# Shaping a minibinder against vinculin

An arginine stands out on this helical face of vinculin, offering a positive charge amid leucines, isoleucines and valines. The target comes from a protostome, and the binder is a three-helix protein of 66 residues. All structures and binding effects described here are computed, and none has been measured.

Target: MDVIKAAQEISDAGAKLNSLAKQIGDESVESETKKDLFAYLQRITLYCQQLNITSRVKADVQQVGNELVVSGLESAMSLIQTARNLLNAVVLTVKAAYIASTKVFFCTIYLTKPKYYEILLKI

Starting binder: SEFKEFLEGAKIFSDAFKYLVKFVPKDDDGELKDEFRDLLDENEELKDYLEFLDKFYDEFEDDDDD

This is the structural model for those sequences.
Amino acid sequence: MDVIKAAQEISDAGAKLNSLAKQIGDESVESETKKDLFAYLQRITLYCQQLNITSRVKADVQQVGNELVVSGLESAMSLIQTARNLLNAVVLTVKAAYIASTKVFFCTIYLTKPKYYEILLKI
Amino acid sequence: SEFKEFLEGAKIFSDAFKYLVKFVPKDDDGELKDEFRDLLDENEELKDYLEFLDKFYDEFEDDDDD
Repeated sequence: MDVIKAAQEISDAGAKLNSLAKQIGDESVESETKKDLFAYLQRITLYCQQLNITSRVKADVQQVGNELVVSGLESAMSLIQTARNLLNAVVLTVKAAYIASTKVFFCTIYLTKPKYYEILLKI
Repeated sequence: SEFKEFLEGAKIFSDAFKYLVKFVPKDDDGELKDEFRDLLDENEELKDYLEFLDKFYDEFEDDDDD
């Protein structure tokens, strides 16, 4: 079972997204979108840290055979919940980062990019 | 562009999440245990999030030349 490796890969991907979204936020002209981006970045940072800590619990426990093993049901549930929270934060960040990248207000997007507007409204 | 790189990273994240879900413990019938079923399926929010990422990525790839 490689759930620990998958959790660490998710954490690494989240950290990369955090860095890129920060760059987009710094270039944004709209203060409300910028505020949203930075709030979501704080969530990504928190959940990536939690995911690292939870996945590293097995690092304090002896290796079983050639694999690192999640030691219990409660630890696996914590990993999944944290990954789910991180997924939610990533989704919100994609929305905010796209809006920031267009350099217009969200309400204007329905005129210029109506397919994206419809997708963004579902979130 | 920075957003394109960001969106590609989000797609990798989505794929990694789907990979993680495959390792969730299951019973002898191959069904999710009740505790994990609640975490993964409640209110279909998780499904909606993954569909959003896939749909947004597909639409953006079609418009890549903008």

That arginine is vinculin's Arg84, which forms a salt bridge with binder Glu45. Around it, the binder's first helix lies along vinculin's N-terminal stretch, its second covers Leu73 to Arg84, and its third reaches toward Tyr116. Every mutation is in the binder, and each design is built from and compared with the incumbent, the best so far.

## Design 1: p.Leu7Phe and p.Glu35Asp

Together, p.Leu7Phe and p.Glu35Asp are predicted to be very harmful. Originally, Leu7 grazes vinculin's Val94 and Glu35 rests against its Met77. The mutant has no reliable placement, so crowding by the ring cannot be separated from the shorter reach of aspartate.

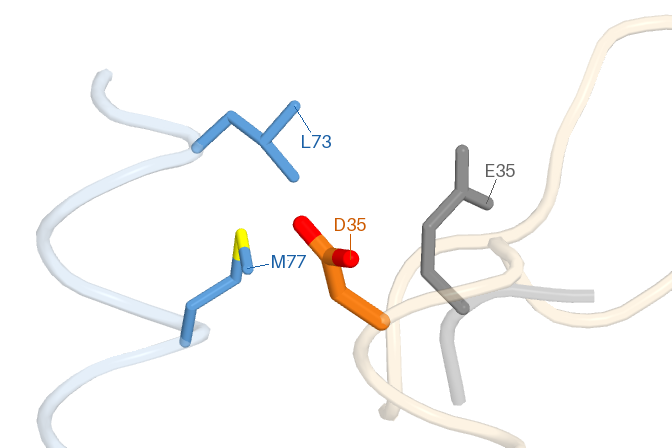
The p.Glu35Asp site, with the old side chain gray, the new one orange and target Leu73 and Met77 blue. Dashes in these pictures mark polar contacts in a single prediction; some don't hold up in repeat predictions, and the text doesn't count them.

## Design 2: p.Phe13Gly and p.Phe56Leu

With p.Phe13Gly and p.Phe56Leu, the modelled interaction gets much weaker. Phe13 sits among vinculin's Ile10, Ala13, Leu17, Leu86, Leu87 and Val90, while Phe56 meets its Val94, Tyr98, Tyr116, Ile119 and Leu120. Removing both rings probably underfills both patches, and no dependable complex emerges.

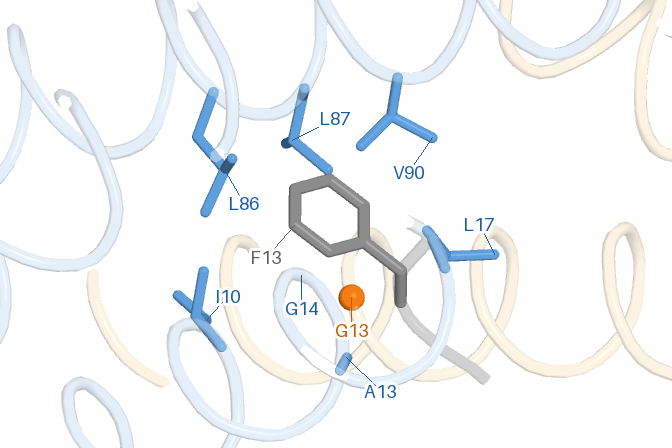
The p.Phe13Gly site with target Ile10, Leu17, Leu86 and Val90.

## Design 3: p.Phe13Trp and p.Asp63Val

Combining p.Phe13Trp with p.Asp63Val gives a predicted loss. Tryptophan keeps the old ring's neighbours and adds a hydrogen bond to the backbone of target Ile10. Valine, near the binder's C-terminus, gives up Asp63's hydrogen bond to target Tyr116 and finds no lasting partner. That may be the cost, though the pair cannot establish it.

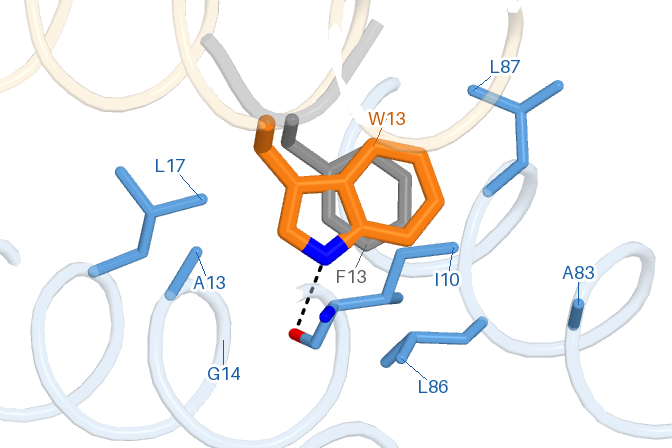
The p.Phe13Trp site with target Ile10, Ala13, Leu17 and Leu87.

## Design 4: p.Phe52Pro

The mutation p.Phe52Pro is predicted to be harmless, with no gain to carry forward. Phe52, in the third helix, touches vinculin's Val91, Val94, Ile119, Leu120 and Ile123, whereas proline keeps only Ile119. The binder shifts, bringing its Leu39 against target Ala83, Arg84 and Leu87, which may compensate.

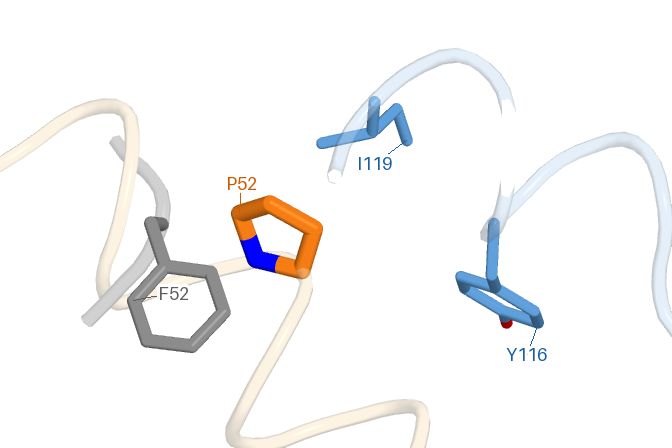
The p.Phe52Pro site with target Tyr116 and Ile119, the old binder overlaid on the new pose.

## Design 5: p.Phe13Ile and p.Phe56Leu

A design with p.Phe13Ile and p.Phe56Leu is predicted to bind far more weakly, and its position is uncertain. Isoleucine preserves hydrophobicity at 13 yet fares as glycine did. Both designs share Leu56, so the loss could lie at either site.

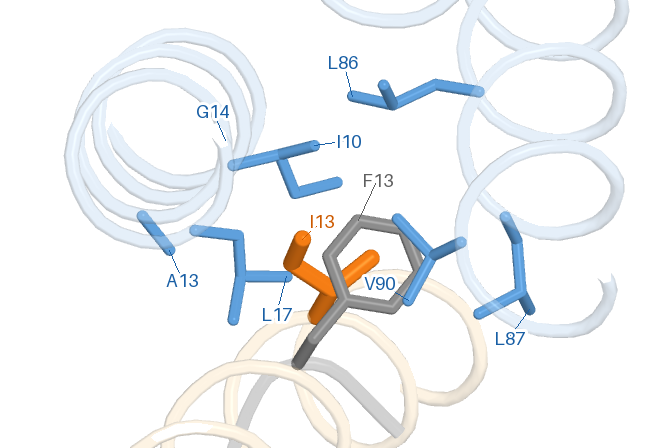
The p.Phe13Ile site with target Ile10, Leu17, Leu87 and Val90.

## Design 6: p.Phe6Asn and p.Phe52Trp

Introducing p.Phe6Asn and p.Phe52Trp brings a large predicted loss. Phe6, in the first helix, lies among vinculin's Leu17, Leu20, Ala21, Thr93, Val94 and Ala97. A small amide seems ill suited to this greasy recess, and tryptophan may crowd position 52, but there is no trustworthy structure to check.

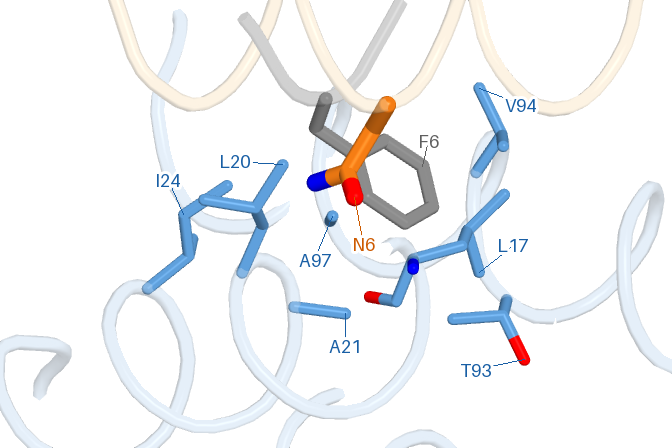
The p.Phe6Asn site with target Leu17, Leu20, Val94 and Ala97.

## Design 7: p.Leu20Phe

With p.Leu20Phe, the binder is predicted to bind more tightly. Leucine, late in the first helix, touches vinculin's Ala6 and Ile80. Phenylalanine reaches its Val3, Ala6, Ala7, Ile10, Leu51 and Leu79, apparently filling hydrophobic space that the small alanines leave open. This design becomes the incumbent.

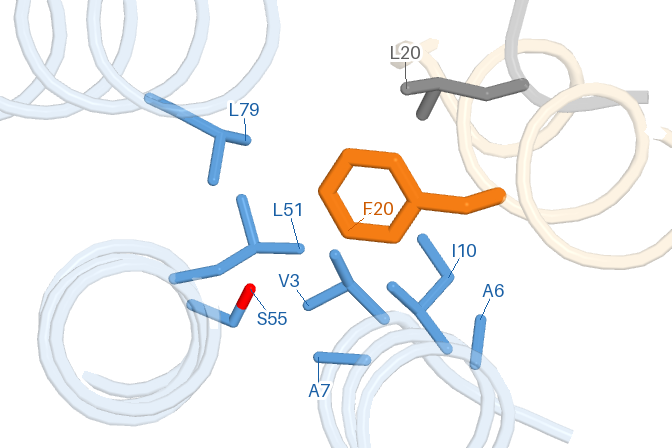
The p.Leu20Phe site with target Val3, Ala6, Ala7, Ile10, Leu51 and Leu79.

## Design 8: p.Glu5Val and p.Gly9Pro

The pair p.Glu5Val and p.Gly9Pro is predicted to be strongly harmful. Both positions move from glancing to closer contact, valine with target Leu20 and proline with target Lys16, Leu17 and Leu20. However, binder Phe3, Phe6 and Phe56 each lose a partner. Proline cannot donate a backbone hydrogen bond and may distort the first helix.

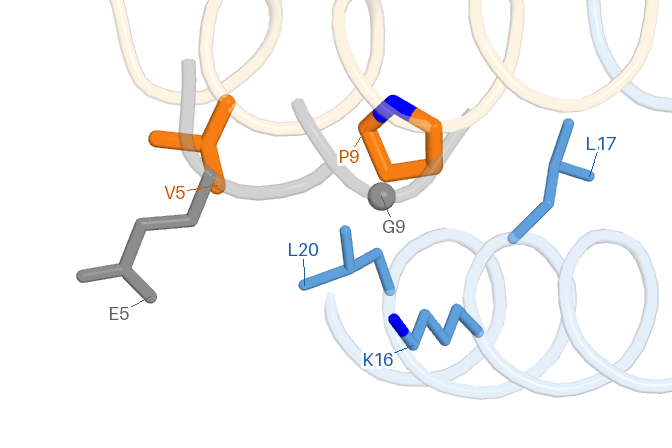
The p.Gly9Pro and p.Glu5Val sites with target Lys16, Leu17 and Leu20.

## Design 9: p.Glu2Ile and p.Glu35His

Predicted binding is about unchanged by p.Glu2Ile and p.Glu35His, and neither is kept. Isoleucine removes a like-charge pairing with vinculin's Glu27 and meets its Gln23 and Ile24, while histidine settles against its Met77 and Ile80. Losses elsewhere, including binder Phe3's contact with target Ile24, may offset these additions.

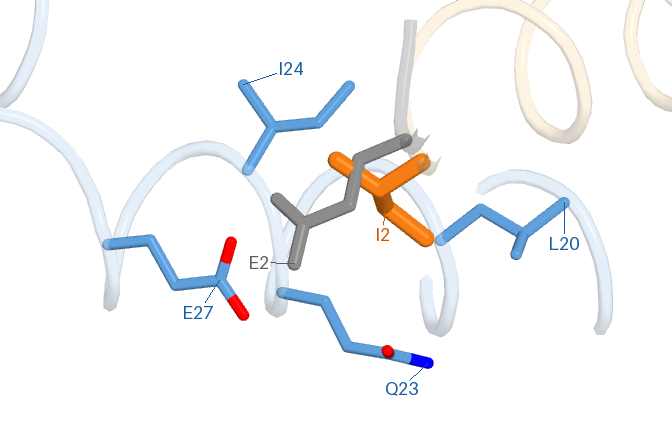
The p.Glu2Ile site with target Gln23, Ile24 and Glu27.

## Design 10: p.Phe6Ile and p.Phe13Leu

Under p.Phe6Ile and p.Phe13Leu, the modelled interaction gets weaker. Ile6 no longer reaches vinculin's Thr93, Val94 or Ala97, and Leu13 trades its Leu86 and Val90 for Leu87. The rings seem to span neighbouring target helices better than these shorter side chains, though their separate shares are unknown.

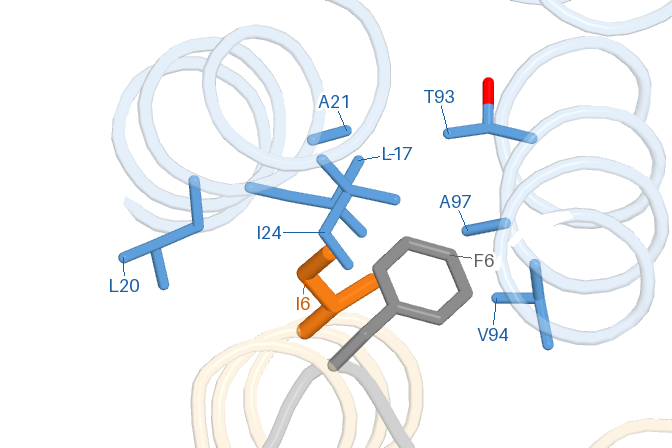
The p.Phe6Ile site with target Leu17, Ile24, Thr93, Val94 and Ala97.

## Design 11: p.Phe13Trp

Alone, p.Phe13Trp is predicted to be harmless, and the incumbent stays. The indole retains vinculin's Ile10, Ala13, Leu86 and Val90 and adds Leu87, so the pocket appears to tolerate a larger ring. This points toward p.Asp63Val as the problem in design 3, although that binder lacked Phe20.

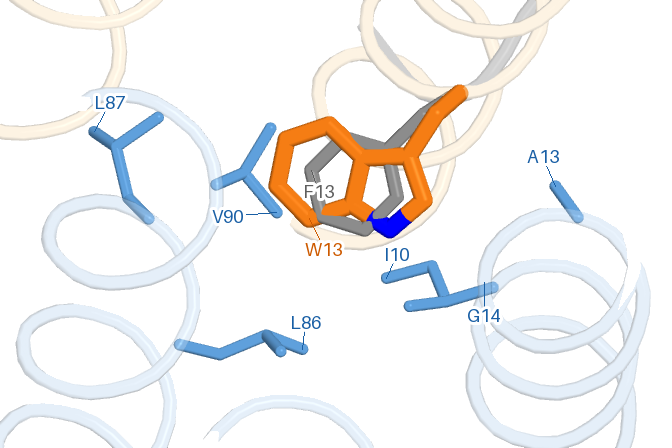
The p.Phe13Trp site with target Ile10, Leu86, Leu87 and Val90.

## Design 12: p.Ala16Val

The mutation p.Ala16Val makes little predicted difference and is not retained. Valine keeps alanine's contact with target Ile10 and adds Glu9, a charged neighbour that probably offers a nonpolar side chain little.

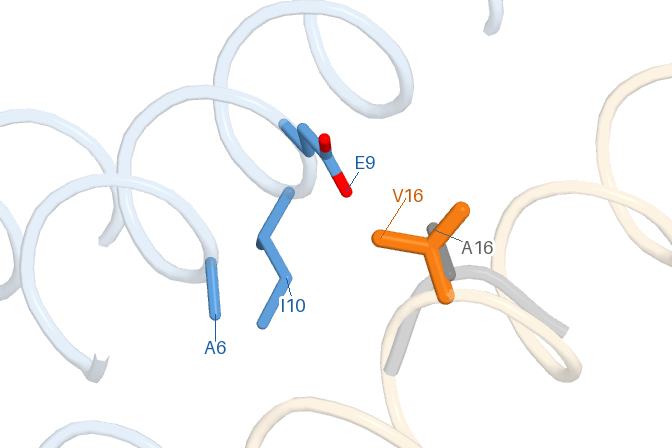
The p.Ala16Val site with target Ala6, Glu9 and Ile10.

## Design 13: p.Tyr19Asp and p.Asp64Phe

Pairing p.Tyr19Asp with p.Asp64Phe yields a predicted gain. Position 19 gives up vinculin's Met1 and Ala6 and places a negative charge near its Glu9. Position 64 goes from brushing target Lys113 to having no persistent partner. These contacts do not explain the result, but both mutations enter the incumbent.

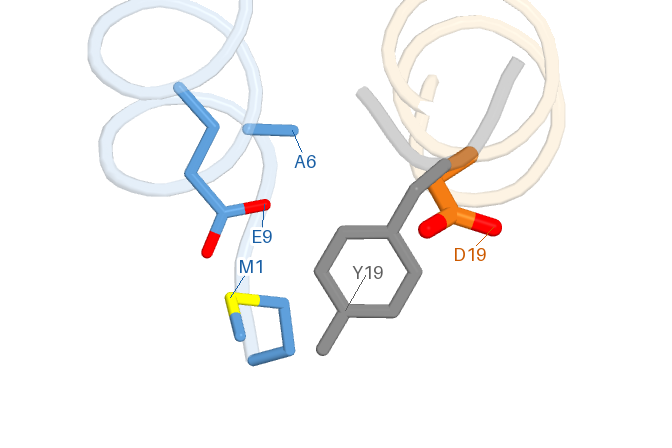
The p.Tyr19Asp site with target Met1, Ala6 and Glu9.

## Design 14: p.Phe23Ala and p.Phe36Leu

With p.Phe23Ala and p.Phe36Leu, the modelled interaction gets stronger. Ala23 loses vinculin's Met1 but keeps its Asp2 and Val3. Leu36 loses its Leu68 but keeps Leu73, Ala76, Met77 and Ile80. Binder Lys33 and Glu35 now reach target Leu73, and binder Glu42 meets target Arg84, suggesting that less bulk lets the second helix settle. Both mutations are carried forward, with the credit undivided.

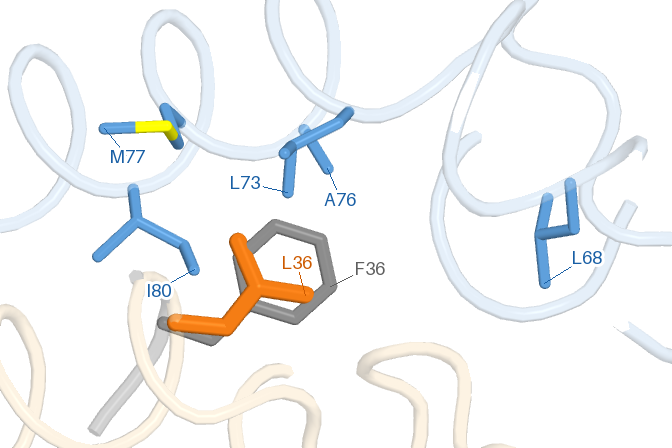
The p.Phe36Leu site with target Leu68, Leu73, Ala76, Met77 and Ile80.

## Design 15: p.Glu5Asp and p.Phe60Leu

The binder bearing p.Glu5Asp and p.Phe60Leu is predicted to bind more weakly. Position 5 still only skims target Leu20, while position 60 leaves target Tyr116 for Tyr98. Losing the ring against Tyr116 is a plausible cause, but binder Phe3, Phe6 and Phe13 also shed contacts.

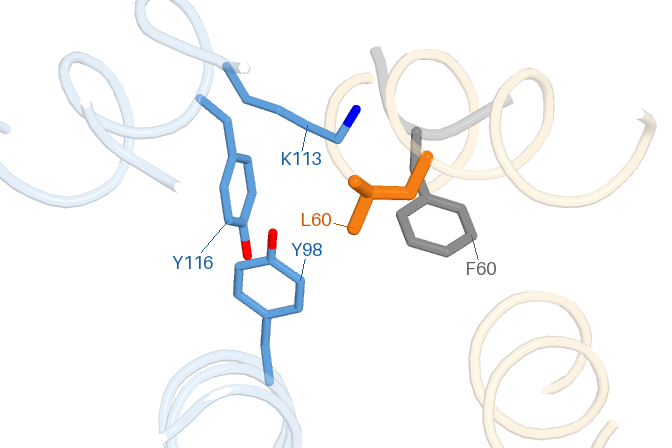
The p.Phe60Leu site with target Tyr98, Lys113 and Tyr116.

## Design 16: p.Phe52Ile

On its own, p.Phe52Ile is predicted to be harmful. Isoleucine touches only vinculin's Lys122 and Ile123, abandoning Val91, Val94, Ile119 and Leu120. Proline also gave up most of this patch without a predicted penalty, but in an earlier binder that shifted and gained contacts. Here nothing appears to compensate.

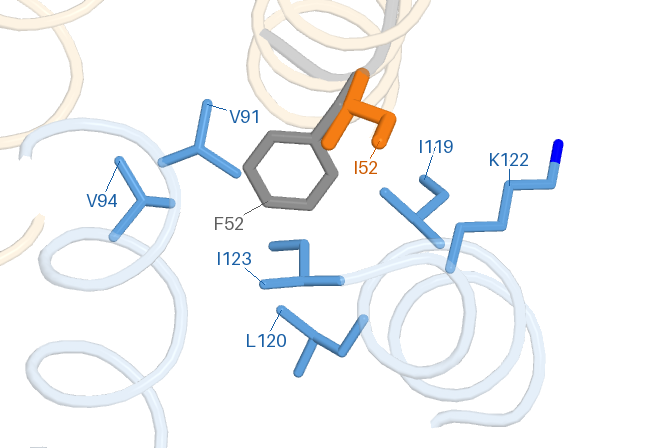
The p.Phe52Ile site with target Val91, Val94, Ile119, Lys122 and Ile123.

## Design 17: p.Phe6Arg and p.Ala23Glu

A large predicted loss follows p.Phe6Arg and p.Ala23Glu, and the complex cannot be modelled reliably. Arginine would bring charge into Phe6's hydrophobic recess, and glutamate would sit near target Asp2. Either could be costly.

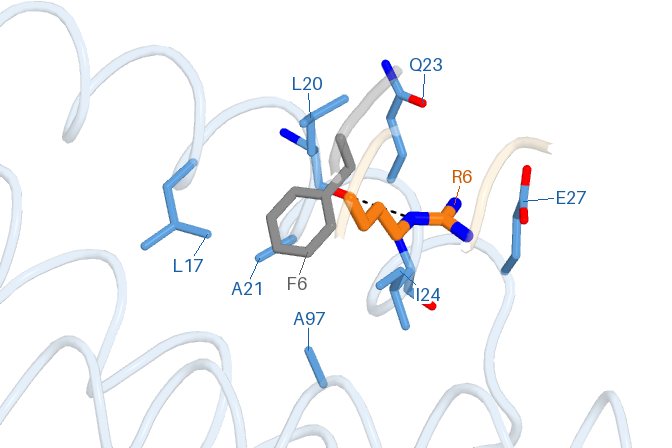
The p.Phe6Arg site with target Leu17, Leu20, Ile24 and Ala97.

## Design 18: p.Glu31Phe

The mutation p.Glu31Phe comes out as a predicted loss. Neither side chain at this loop position holds a contact with vinculin. Distant binder Glu59 loses its packing against target Lys115, but the contacts offer no clear explanation.

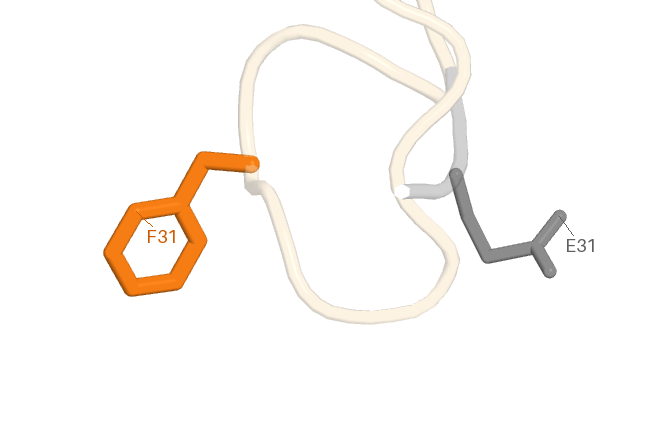
The p.Glu31Phe site, with the old binder overlaid on the new pose and no target residue close enough to draw.

## The resulting binder

Design 14 is the best overall, carrying p.Tyr19Asp, p.Leu20Phe, p.Phe23Ala, p.Phe36Leu and p.Asp64Phe. It is predicted to bind far more tightly than the starting binder, with a confidently modelled interface.

Final binder: SEFKEFLEGAKIFSDAFKDFVKAVPKDDDGELKDELRDLLDENEELKDYLEFLDKFYDEFEDDFDD

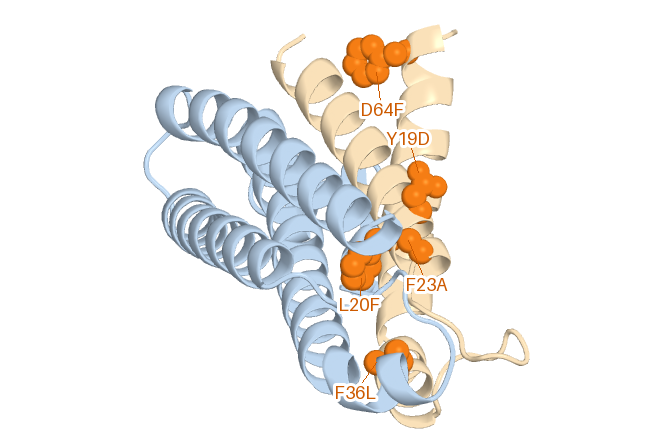
The final complex, with vinculin pale blue, the binder pale orange and side chains that differ from the start as orange spheres.

## What this target wants

The predictions favor aromatic side chains at binder positions 6, 13, 20, 52 and 56, filling the hydrophobic spaces between vinculin's helices. Single mutations support phenylalanine over leucine at 20 and over isoleucine at 52, and show room for tryptophan at 13. The case for 6 and 56 rests on paired mutations. Toward the edge, alanine at 23 and leucine at 36 are favored together.

Polar contacts frame this core. In the final model, binder Glu42 and Glu45 pair with target Arg84, Tyr49 hydrogen-bonds to target Asn88, and Glu59 pairs with target Lys115. Binder Phe60 and Asp63 both engage target Tyr116 and seem worth keeping.

The predictions argue against shrinking several core rings at once and, less directly, against polar or charged residues at 6 and proline at 9. They give no reward for simply adding hydrophobic bulk at 16 or in the loop at 31.